# Designing an antibody Fv against ThiS

The binder covered a patch of the sulfur carrier protein ThiS, from Enterobacterales, where a strand and the loop following it lay beside a helix. This surface combined exposed backbone, hydrophobic side chains and positive charges.

Target sequence: MKITVNGDEITQAEATTVLRLLEKLALNAPGTALALNASILPRTQWEHHALRDGDELVIFQAIAGG

Starting Fv: VH: QVQLQQSGTELKKPGASVKISCKATGYTVTSKYIEWIKQRPGHGLEWIGEIYAGGGIINYNENFKGKATFTANTSSNTVYMQLSSLTSEDSAVYYCAREGKSNRLDYWGQGTLVTVSA VL: DIVMTQSQKFMSTSVGDRVSVTCKASQNINRALAWYQEKPGQSPKTLIYSISTRHSGVPDRFTGSASGTDFTLTITNVQSEDLAEYFCQQVYMTPETFGGGTKLEIK

Predicted complex (target, then binder):
């Protein structure tokens, strides 16, 4: 499975979840936000959302207000 | 206490197969990925692949496709790796290891020595 | 595949010393780097993950750092029980790959 993380194309195991990926990459610190295919994916959905080939993730730090 | 208990030493002839067990205690084997790792002297550690029995997910390193097969028996809380068509290059210590929170291998089995000799 | 290189296969040190084990990735792996310790006759144990986060129960004398694709495990106040082989691992891309290992001998 090939996906894009902040513009970097990486190879990952099939059906890996967003949370598993973020934990492997150490990109799950408090205040982290995620856009999946240009739409915000809430942190509450990360555990159950399976990634698909060609998915594009943009990971960034959310500021203020938690 | 989380523990991974592997089956014992195997002595096999070329062309045979072997099935290594990895029994989990202290947690439910379907809740975490189990990764399989090969260690040969002078070759370091090689990632064979992974199984997530709770989701029916199996991923193999391309170099081990056709060599290794992962299965699980959830009623016995055990995962297995079968190695087929054994050659001398399959002689190694094989580890199962659990992927923990923060996704690092937090518990390792004790290792299973496989020796392939004519 | 991402190649992880540990250029020093053997290192020798003394109790109380400071020693650094190095690991180089063949390309960017972000923070997806772990360190393992394998003592003689034992299976490997996780020391550090995410470059610098110590696994539970790992003494503070073990620290991890990085500069670009160059990763370092530093052991301060080396103890006799630190006799082991140390491996790095990347988990950024499949297949996950390990360094060749560094054997630390303690005089």
């Amino acid at each position: 499975m090939k996906i894009t993380v902040n513009g970097d194309e990486i190879t990952q195991a099939e059906a890996t979840t967003v949370l598993r990926l973020l934990e492997k990459l150490a990109l799950n610190a408090p205040g982290t936000a995620l856009a999946l295919n240009a739409s915000i994916l809430p942190r509450t959905q990360w555990e159950h959302h399976a990634l698909r080939d060609g998915d594009e993730l943009v990971i960034f730090q959310a500021i203020a207000g938690g | 206490q989380v523990q991974l208990q592997q089956s014992g030493t195997e002595l096999k002839k070329p062309g045979a197969s072997v099935k290594i067990s990895c029994k989990a205690t202290g947690y439910t084997v379907t809740s975490k990925y189990i990764e399989w790792i090969k260690q040969r002297p002078g070759h370091g550690l090689e990632w064979i692949g992974e199984i997530y029995a709770g989701g029916g997910i199996i991923n193999y390193n391309e170099n081990f496709k056709g060599k290794a097969t992962f299965t699980a028996n959830t009623s016995s809380n055990t995962v297995y790796m079968q190695l087929s068509s054994l050659t001398s290059e399959d002689s190694a210590v094989y580890y199962c290891a659990r992927e923990g929170k923060s996704n690092r291998l937090d518990y390792w089995g004790q290792g299973t020595l496989v020796t392939v000799s004519a | 595949d991402i190649v992880m290189t540990q250029s020093q296969k053997f290192m020798s040190t003394s109790v109380g010393d400071r020693v650094s084990v190095t690991c180089k990735a063949s390309q960017n792996i972000n923070r997806a780097l772990a360190w393992y310790q394998e003592k003689p006759g034992q299976s490997p144990k996780t020391l550090i993950y995410s470059i610098s986060t110590r696994h539970s129960g790992v003494p503070d004398r073990f620290t991890g750092s990085a500069s670009g694709t160059d990763f370092t495990l530093t052991i301060t106040n080396v103890q006799s029980e630190d006799l082991a082989e140390y491996f790095c691992q990347q988990v950024y891309m499949t297949p996950e790959t390990f360094g060749g290992g560094t054997k630390l001998e303690i005089k």

Heavy- and light-chain residues carry the prefixes H: and L:, and target residues have none. Numbering is sequential along each chain and follows no antibody scheme. All structures and binding effects described here were predicted by computation, and none was measured.

In the starting model, H:E50 and H:E99 formed salt bridges with R20 on the helix, while H:Y33 packed against it. Nearby K24 paired with L:E96 and touched L:V91. Light-chain residues 92 to 94, in CDR-L3, met the strand from D8 to Q12, and CDR-H2 covered the loop from A13 to A15. Each mutant was built on and compared with the best design so far, called the working design.

## 1. H:E99W + H:N103Y + L:M93L

H:E99W + H:N103Y + L:M93L was predicted to impair binding severely. H:E99 had paired with R20, L:M93 had rested against I10, and H:N103 had lacked a steady partner. The mutant could not be placed reliably on the target. Losing the salt bridge was a plausible cause, although the three mutations were not separated.

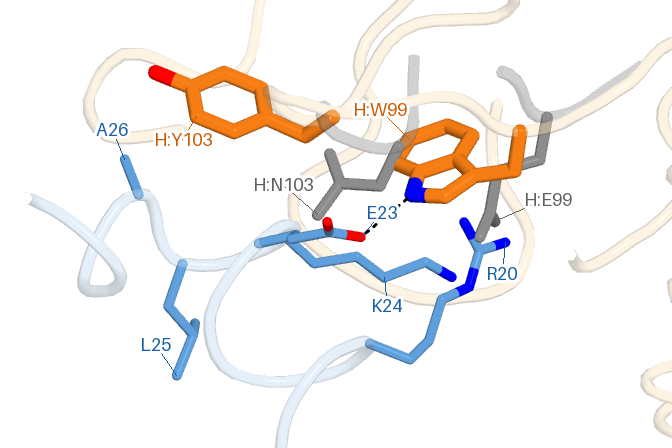
H:N103Y and H:E99W near R20, E23 and K24, with old side chains in gray, new ones in orange and target residues in blue. Here and below, any dashes link polar atoms that lie close in one sampled model; the description keeps to bonds found in a majority of the models.

## 2. L:V91Y + L:T94R

L:V91Y + L:T94R gave a far poorer predicted binder. The valine had touched K24, and the threonine had lain against T11 and Q12, sharing a backbone hydrogen bond with T11. No dependable binding geometry emerged. Two larger side chains may have crowded a loop that already sat close to the target.

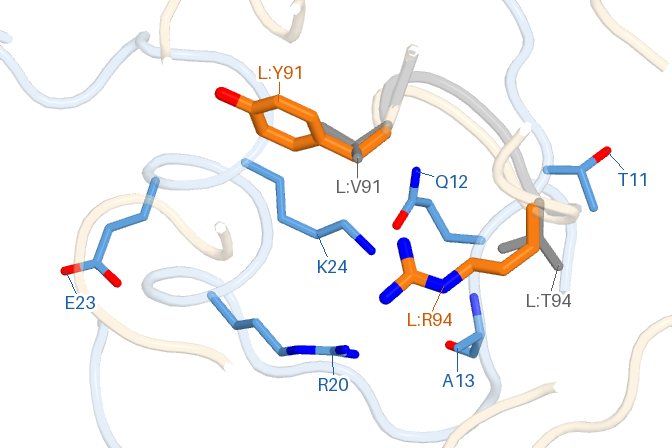
L:T94R and L:V91Y laid onto the earlier pose, with T11, Q12 and K24.

## 3. H:Y33D + H:N103W

The pair H:Y33D + H:N103W was predicted to be very damaging. It replaced the ring that had packed against R20 and added bulk at a position without a steady contact. The mutant's placement was uncertain. Aspartate can attract arginine, but it probably could not replace the broad packing surface of tyrosine.

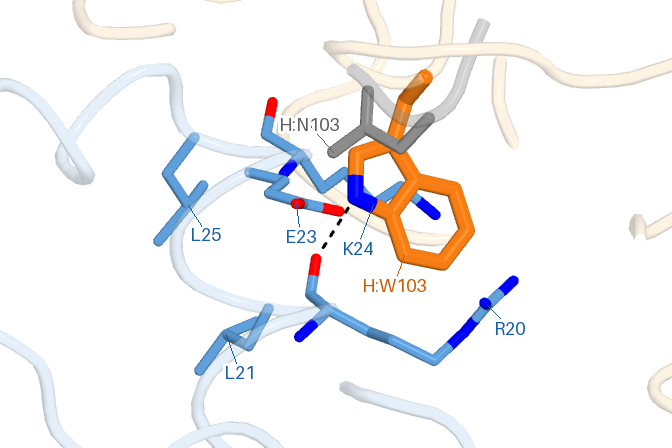
H:N103W beside target residues R20, E23 and K24.

## 4. L:M93S

L:M93S was predicted to be tolerated, with essentially no change in binding. Methionine's packing against I10 gave way to a hydrogen bond from serine to the T11 backbone, and H:R104 no longer sat close to the like charge of K24. Gains and losses apparently balanced, and the mutation was not kept.

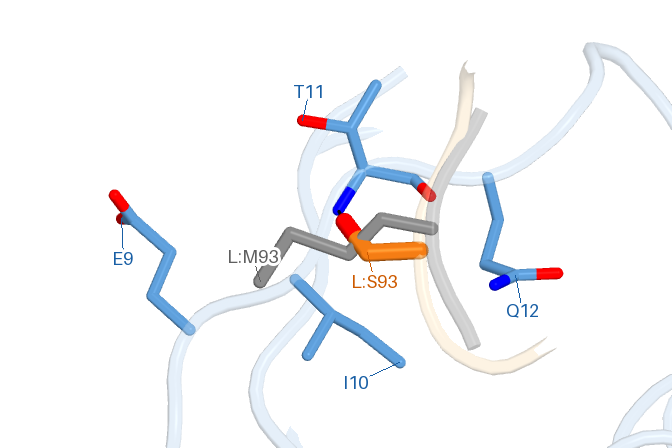
L:M93S beside target residues I10, T11 and Q12.

## 5. H:S102I + L:T94L

With H:S102I + L:T94L, the design was far inferior by the score. H:S102 had only grazed E23, whereas L:T94 had sat directly against the strand. Both small polar residues became larger and hydrophobic, possibly a poor match for their polar neighbours, but the model gave no trustworthy new contacts.

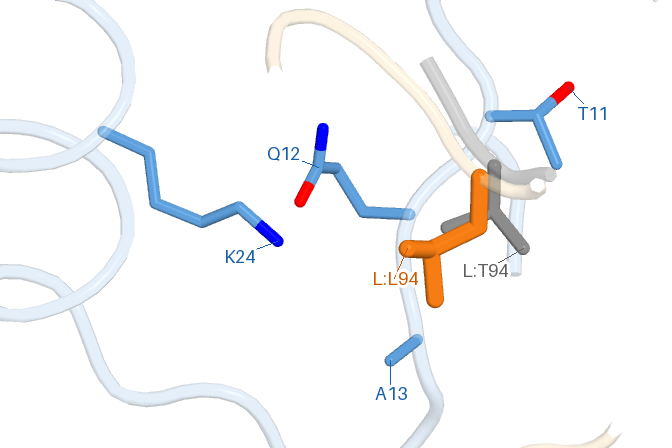
L:T94L superimposed on the earlier pose, near T11, Q12 and K24.

## 6. H:N103R

On its own, H:N103R was predicted to impair binding greatly. The asparagine had made no persistent contact and the mutant had no reliable pose, so contacts did not explain the result. A position without an obvious partner was evidently not free to vary.

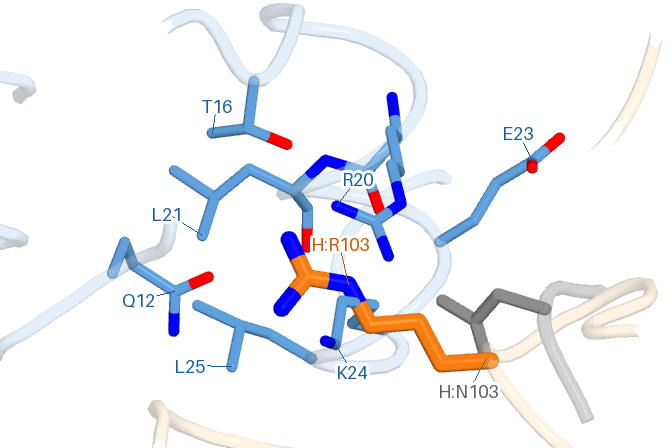
H:N103R laid onto the earlier pose, with R20, E23 and K24.

## 7. H:I57L + L:V91L

H:I57L + L:V91L made a poorer predicted binder. The original residues had packed against A15 and K24, respectively, and the new arrangement could not be established. Both mutations preserved hydrophobicity while moving the side-chain branch point outward, which suggested that shape mattered at one or both sites.

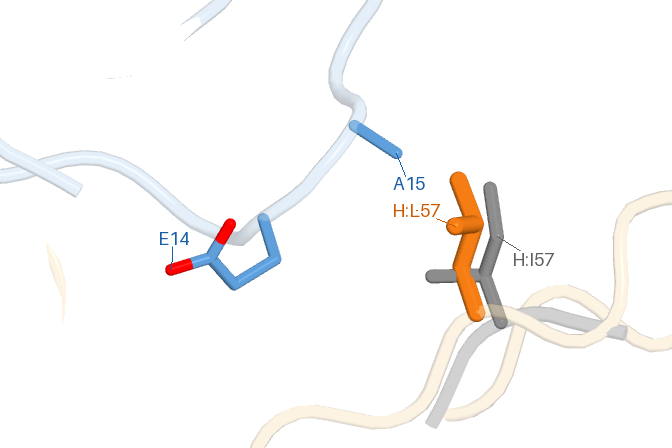
H:I57L superimposed on the earlier pose, beside E14 and A15.

## 8. H:S102N + H:N103R + L:R31Y

H:S102N + H:N103R + L:R31Y was predicted to be highly damaging. H:S102 had brushed E23, and L:R31 had brushed L25 and A26. No convincing complex was obtained. Since H:N103R alone had caused a large predicted loss, little could be learned about its companions.

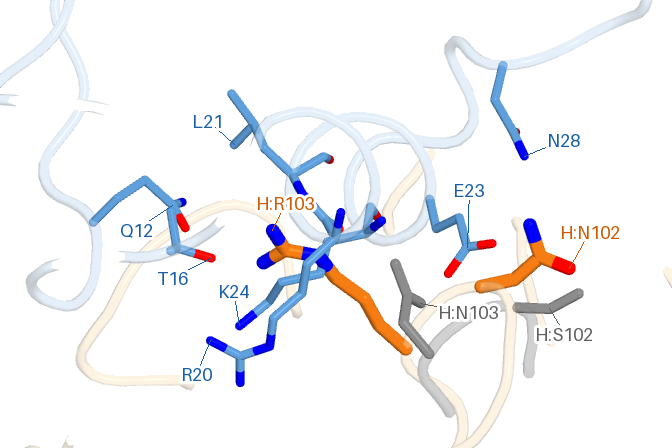
H:N103R and H:S102N laid onto the earlier pose, near target residues R20, E23 and N28.

## 9. H:Y33W + H:I57V + L:Y92W

H:Y33W + H:I57V + L:Y92W was predicted to improve binding and became the working design. H:W33 still packed against R20, and H:V57 against A15. L:W92 gave up tyrosine's hydrogen bond to D8 but reached V5, while retaining I10, L25 and its backbone hydrogen bond to Q12. The backbone of L:V91 also gained a hydrogen bond to Q12.

The larger ring at L:92 may have covered the hydrophobic patch between strand and helix more fully, though no single mutation could be credited.

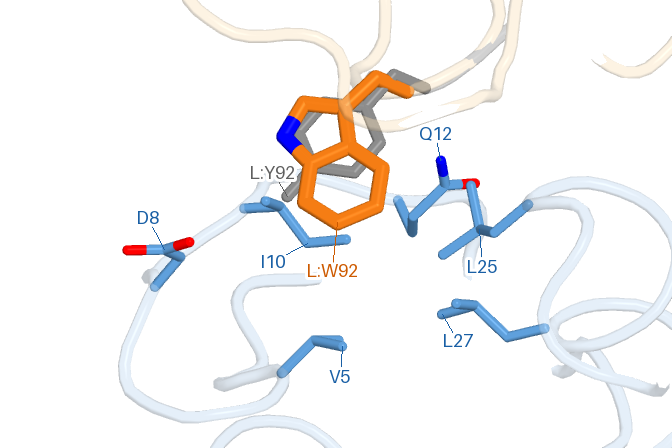
L:Y92W among target residues V5, D8, I10, Q12 and L25.

## 10. H:N103L + L:R31K + L:V91R

H:N103L + L:R31K + L:V91R was inferior by the score. In the new working design, H:N103 hydrogen-bonded to the R20 backbone and packed against R20, E23 and K24. Leucine kept only the last two contacts. L:K31 had no steady partner, and L:R91 lost valine's contacts with Q12 and K24 while approaching the positive R20.

The binder shifted, gaining a salt bridge from H:E35 to R20 and hydrogen bonds to the backbones of A15 and E47, but losing contacts with A13, E14 and L25. Bulk or charge repulsion at L:91 may have contributed.

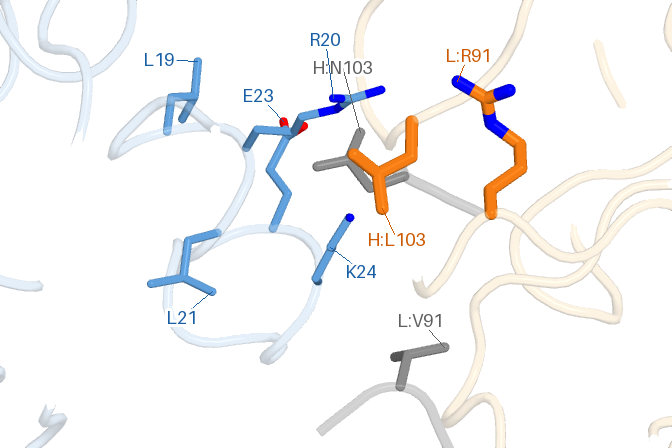
H:N103L and L:V91R with target residues R20, E23 and K24.

## 11. H:N103D + L:V91L

H:N103D + L:V91L was predicted to impair binding sharply. Both original residues had touched K24, and each had made a hydrogen bond to the target. The mutant had no well-defined pose. Adding an acid near R20 and K24 was therefore not sufficient for a gain, although the longer side chain at L:91 could have caused the loss.

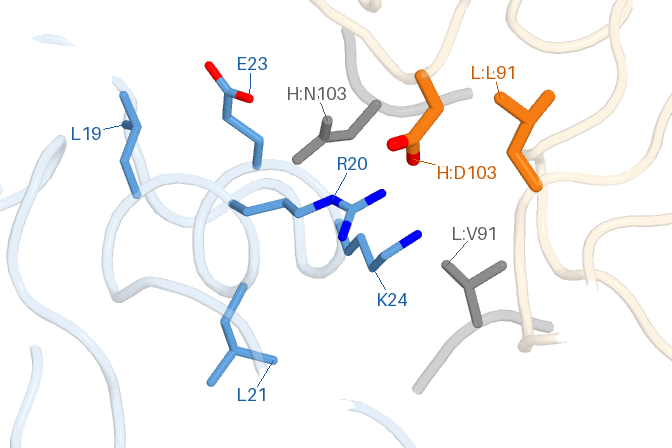
H:N103D and L:V91L near R20, E23 and K24.

## 12. H:S102A + H:N103Q + L:E96R

The combination H:S102A + H:N103Q + L:E96R was a much poorer predicted binder. It altered a glancing contact with E23, lengthened the residue lying against the helix, and reversed the charge that had paired with K24. Repulsion from K24 was a reasonable suspicion, but the new contacts remained unresolved.

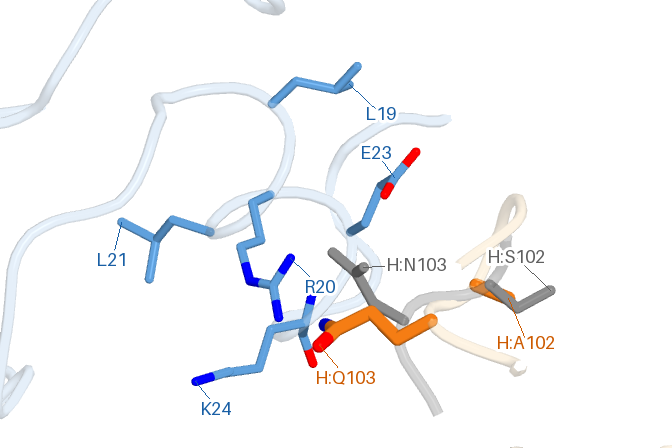
H:N103Q and H:S102A beside R20, E23 and K24.

## 13. L:V91Y

L:V91Y was predicted to be damaging. Tyrosine still packed against K24, but the backbone hydrogen bond to Q12 disappeared. L:M93 moved from I10 to T11, L:A32 lost L25, and H:N59 lost its hydrogen bond to E14. These scattered changes suggested that accommodating the ring disturbed the wider interface.

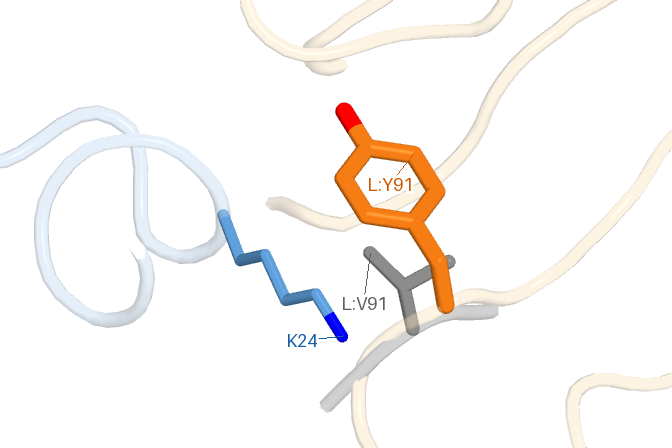
L:V91Y beside target residue K24.

## 14. H:E99F

By the score, H:E99F was far inferior. Phenylalanine could not supply glutamate's salt bridge to R20, and no reliable complex was found. Together with the tryptophan in mutant 1, this suggested that an aromatic ring was a poor substitute for negative charge here.

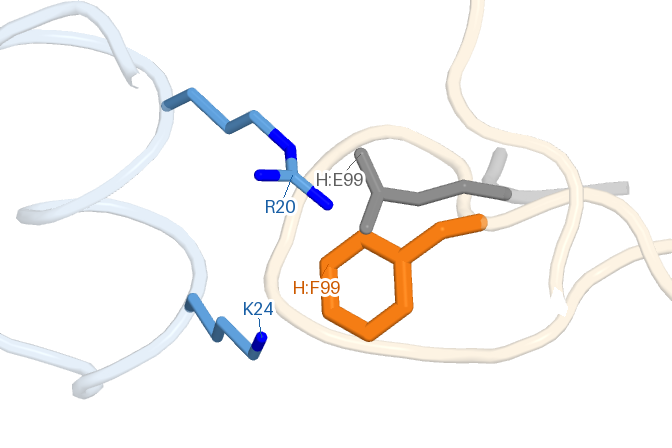
H:E99F laid onto the earlier pose, with R20 and K24.

## 15. L:V91P

L:V91P was predicted to impair binding severely. Valine had provided packing against K24 and a backbone hydrogen bond to Q12, whereas the mutant could not be positioned with confidence. Proline restricts backbone geometry, and that restriction may have conflicted with the loop in this working design.

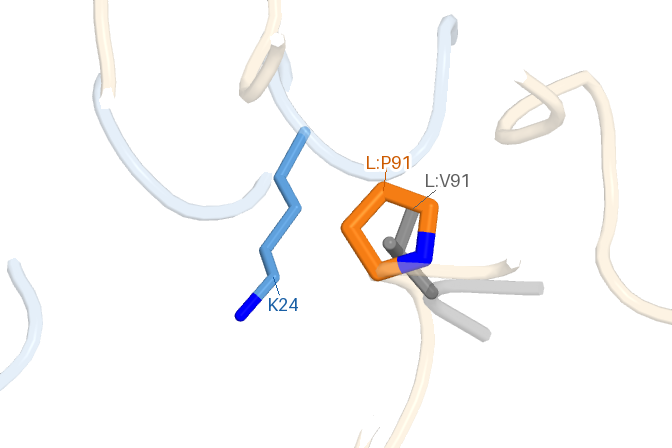
L:V91P superimposed on the earlier pose, beside K24.

## 16. L:M93S + L:T94D

L:M93S + L:T94D gave a far better predicted binder, and both mutations were carried forward. L:S93 kept contact with I10 and added a hydrogen bond to the T11 backbone. L:D94 preserved the backbone pairing with T11 and formed a salt bridge with K24, giving up threonine's second hydrogen bond to T11 and its packing against Q12. Elsewhere, H:W33 reached A13, while H:V57 lost A15 and H:N59 lost its bond to E14.

Serine alone had been neutral in mutant 4, which pointed toward the aspartate or cooperation within the pair. That comparison was only suggestive, because the working design had since changed.

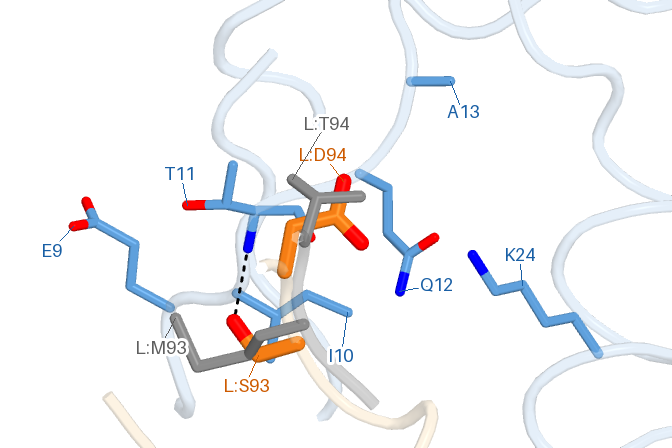
L:T94D and L:M93S with target residues I10, T11, Q12 and K24.

## 17. L:V91P

L:V91P was predicted to be advantageous and joined the working design. Proline retained the backbone hydrogen bond to Q12 and packed against L25 as well as K24. New hydrogen bonds linked H:S102 to target N28 and L:N28 to target D8.

The same mutation had been strongly unfavorable in mutant 15, and the two backgrounds differed only by L:M93S + L:T94D. Those neighbours may have settled CDR-L3 into a shape that proline could support.

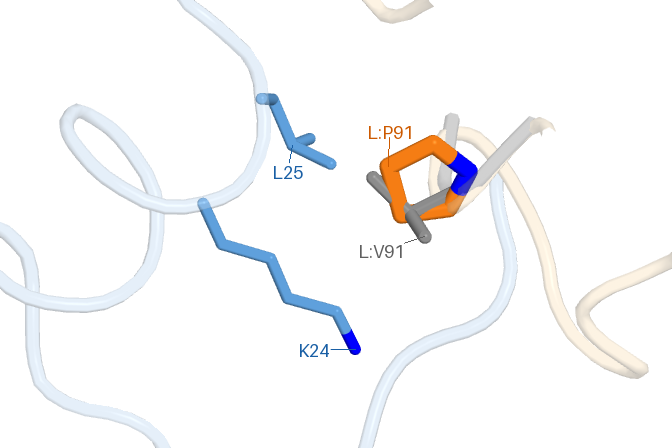
L:V91P beside target residues K24 and L25.

## 18. L:R31G + L:P91G

L:R31G + L:P91G produced a much poorer predicted binder. L:31 still only skimmed L25 and A26, but L:G91 kept just faint contact with Q12, K24 and L25. The hydrogen bonds to target N28 and D8 vanished, as did packing between H:K101 and E23. The salt bridge from L:D94 to K24, absent from the working design, returned without compensating. Lost packing and greater flexibility at L:91 offered a likely explanation, although L:R31G could also have contributed.

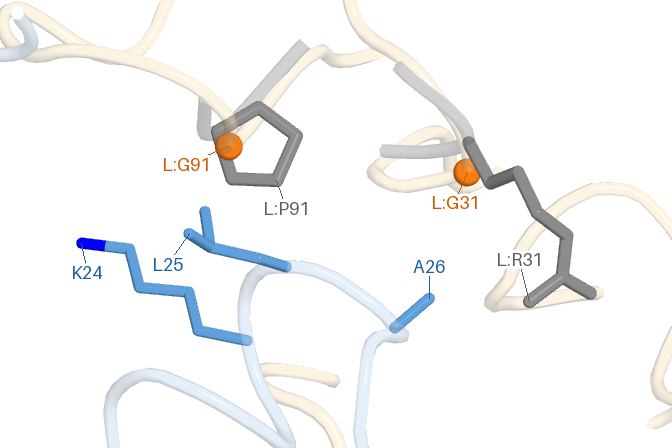
L:P91G and L:R31G near K24, L25 and A26.

## What ThiS wanted from a binder

The best design was mutant 17, which carried H:Y33W + H:I57V + L:V91P + L:Y92W + L:M93S + L:T94D. It was a far better predicted binder than the starting Fv, and its interface was modelled with confidence.

Final Fv: VH: QVQLQQSGTELKKPGASVKISCKATGYTVTSKWIEWIKQRPGHGLEWIGEIYAGGGVINYNENFKGKATFTANTSSNTVYMQLSSLTSEDSAVYYCAREGKSNRLDYWGQGTLVTVSA VL: DIVMTQSQKFMSTSVGDRVSVTCKASQNINRALAWYQEKPGQSPKTLIYSISTRHSGVPDRFTGSASGTDFTLTITNVQSEDLAEYFCQQPWSDPETFGGGTKLEIK

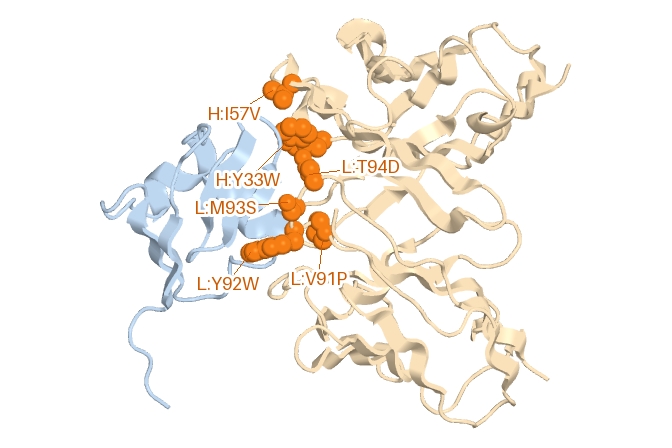
The final complex, with ThiS in pale blue, the binder in pale orange and side chains that differ from the start as orange spheres.

At the helix, the predictions favored acids facing R20 and K24. H:E99 paired with R20, L:E96 with K24, and H:E50 with both, while an aromatic residue at H:33 packed against R20 and A13.

Along the strand and the adjoining hydrophobic patch, they favored a closely fitted CDR-L3. A large aromatic side chain at L:92 covered V5, I10, L25 and L27. Serine at L:93 and aspartate at L:94, favored as a pair, accompanied hydrogen bonding to the T11 backbone. L:91 suited a compact nonpolar residue, with proline preferred to valine only once that pair was present.

The predictions disfavored replacing the acid at H:99 or enlarging L:91. Combinations that reversed the charge at L:96, removed the ring at H:33, put glycine at L:91 or added bulk at L:94 also fared badly. Every mutant that replaced H:N103 lost ground, although only arginine was tested alone, so asparagine remained the favored choice there.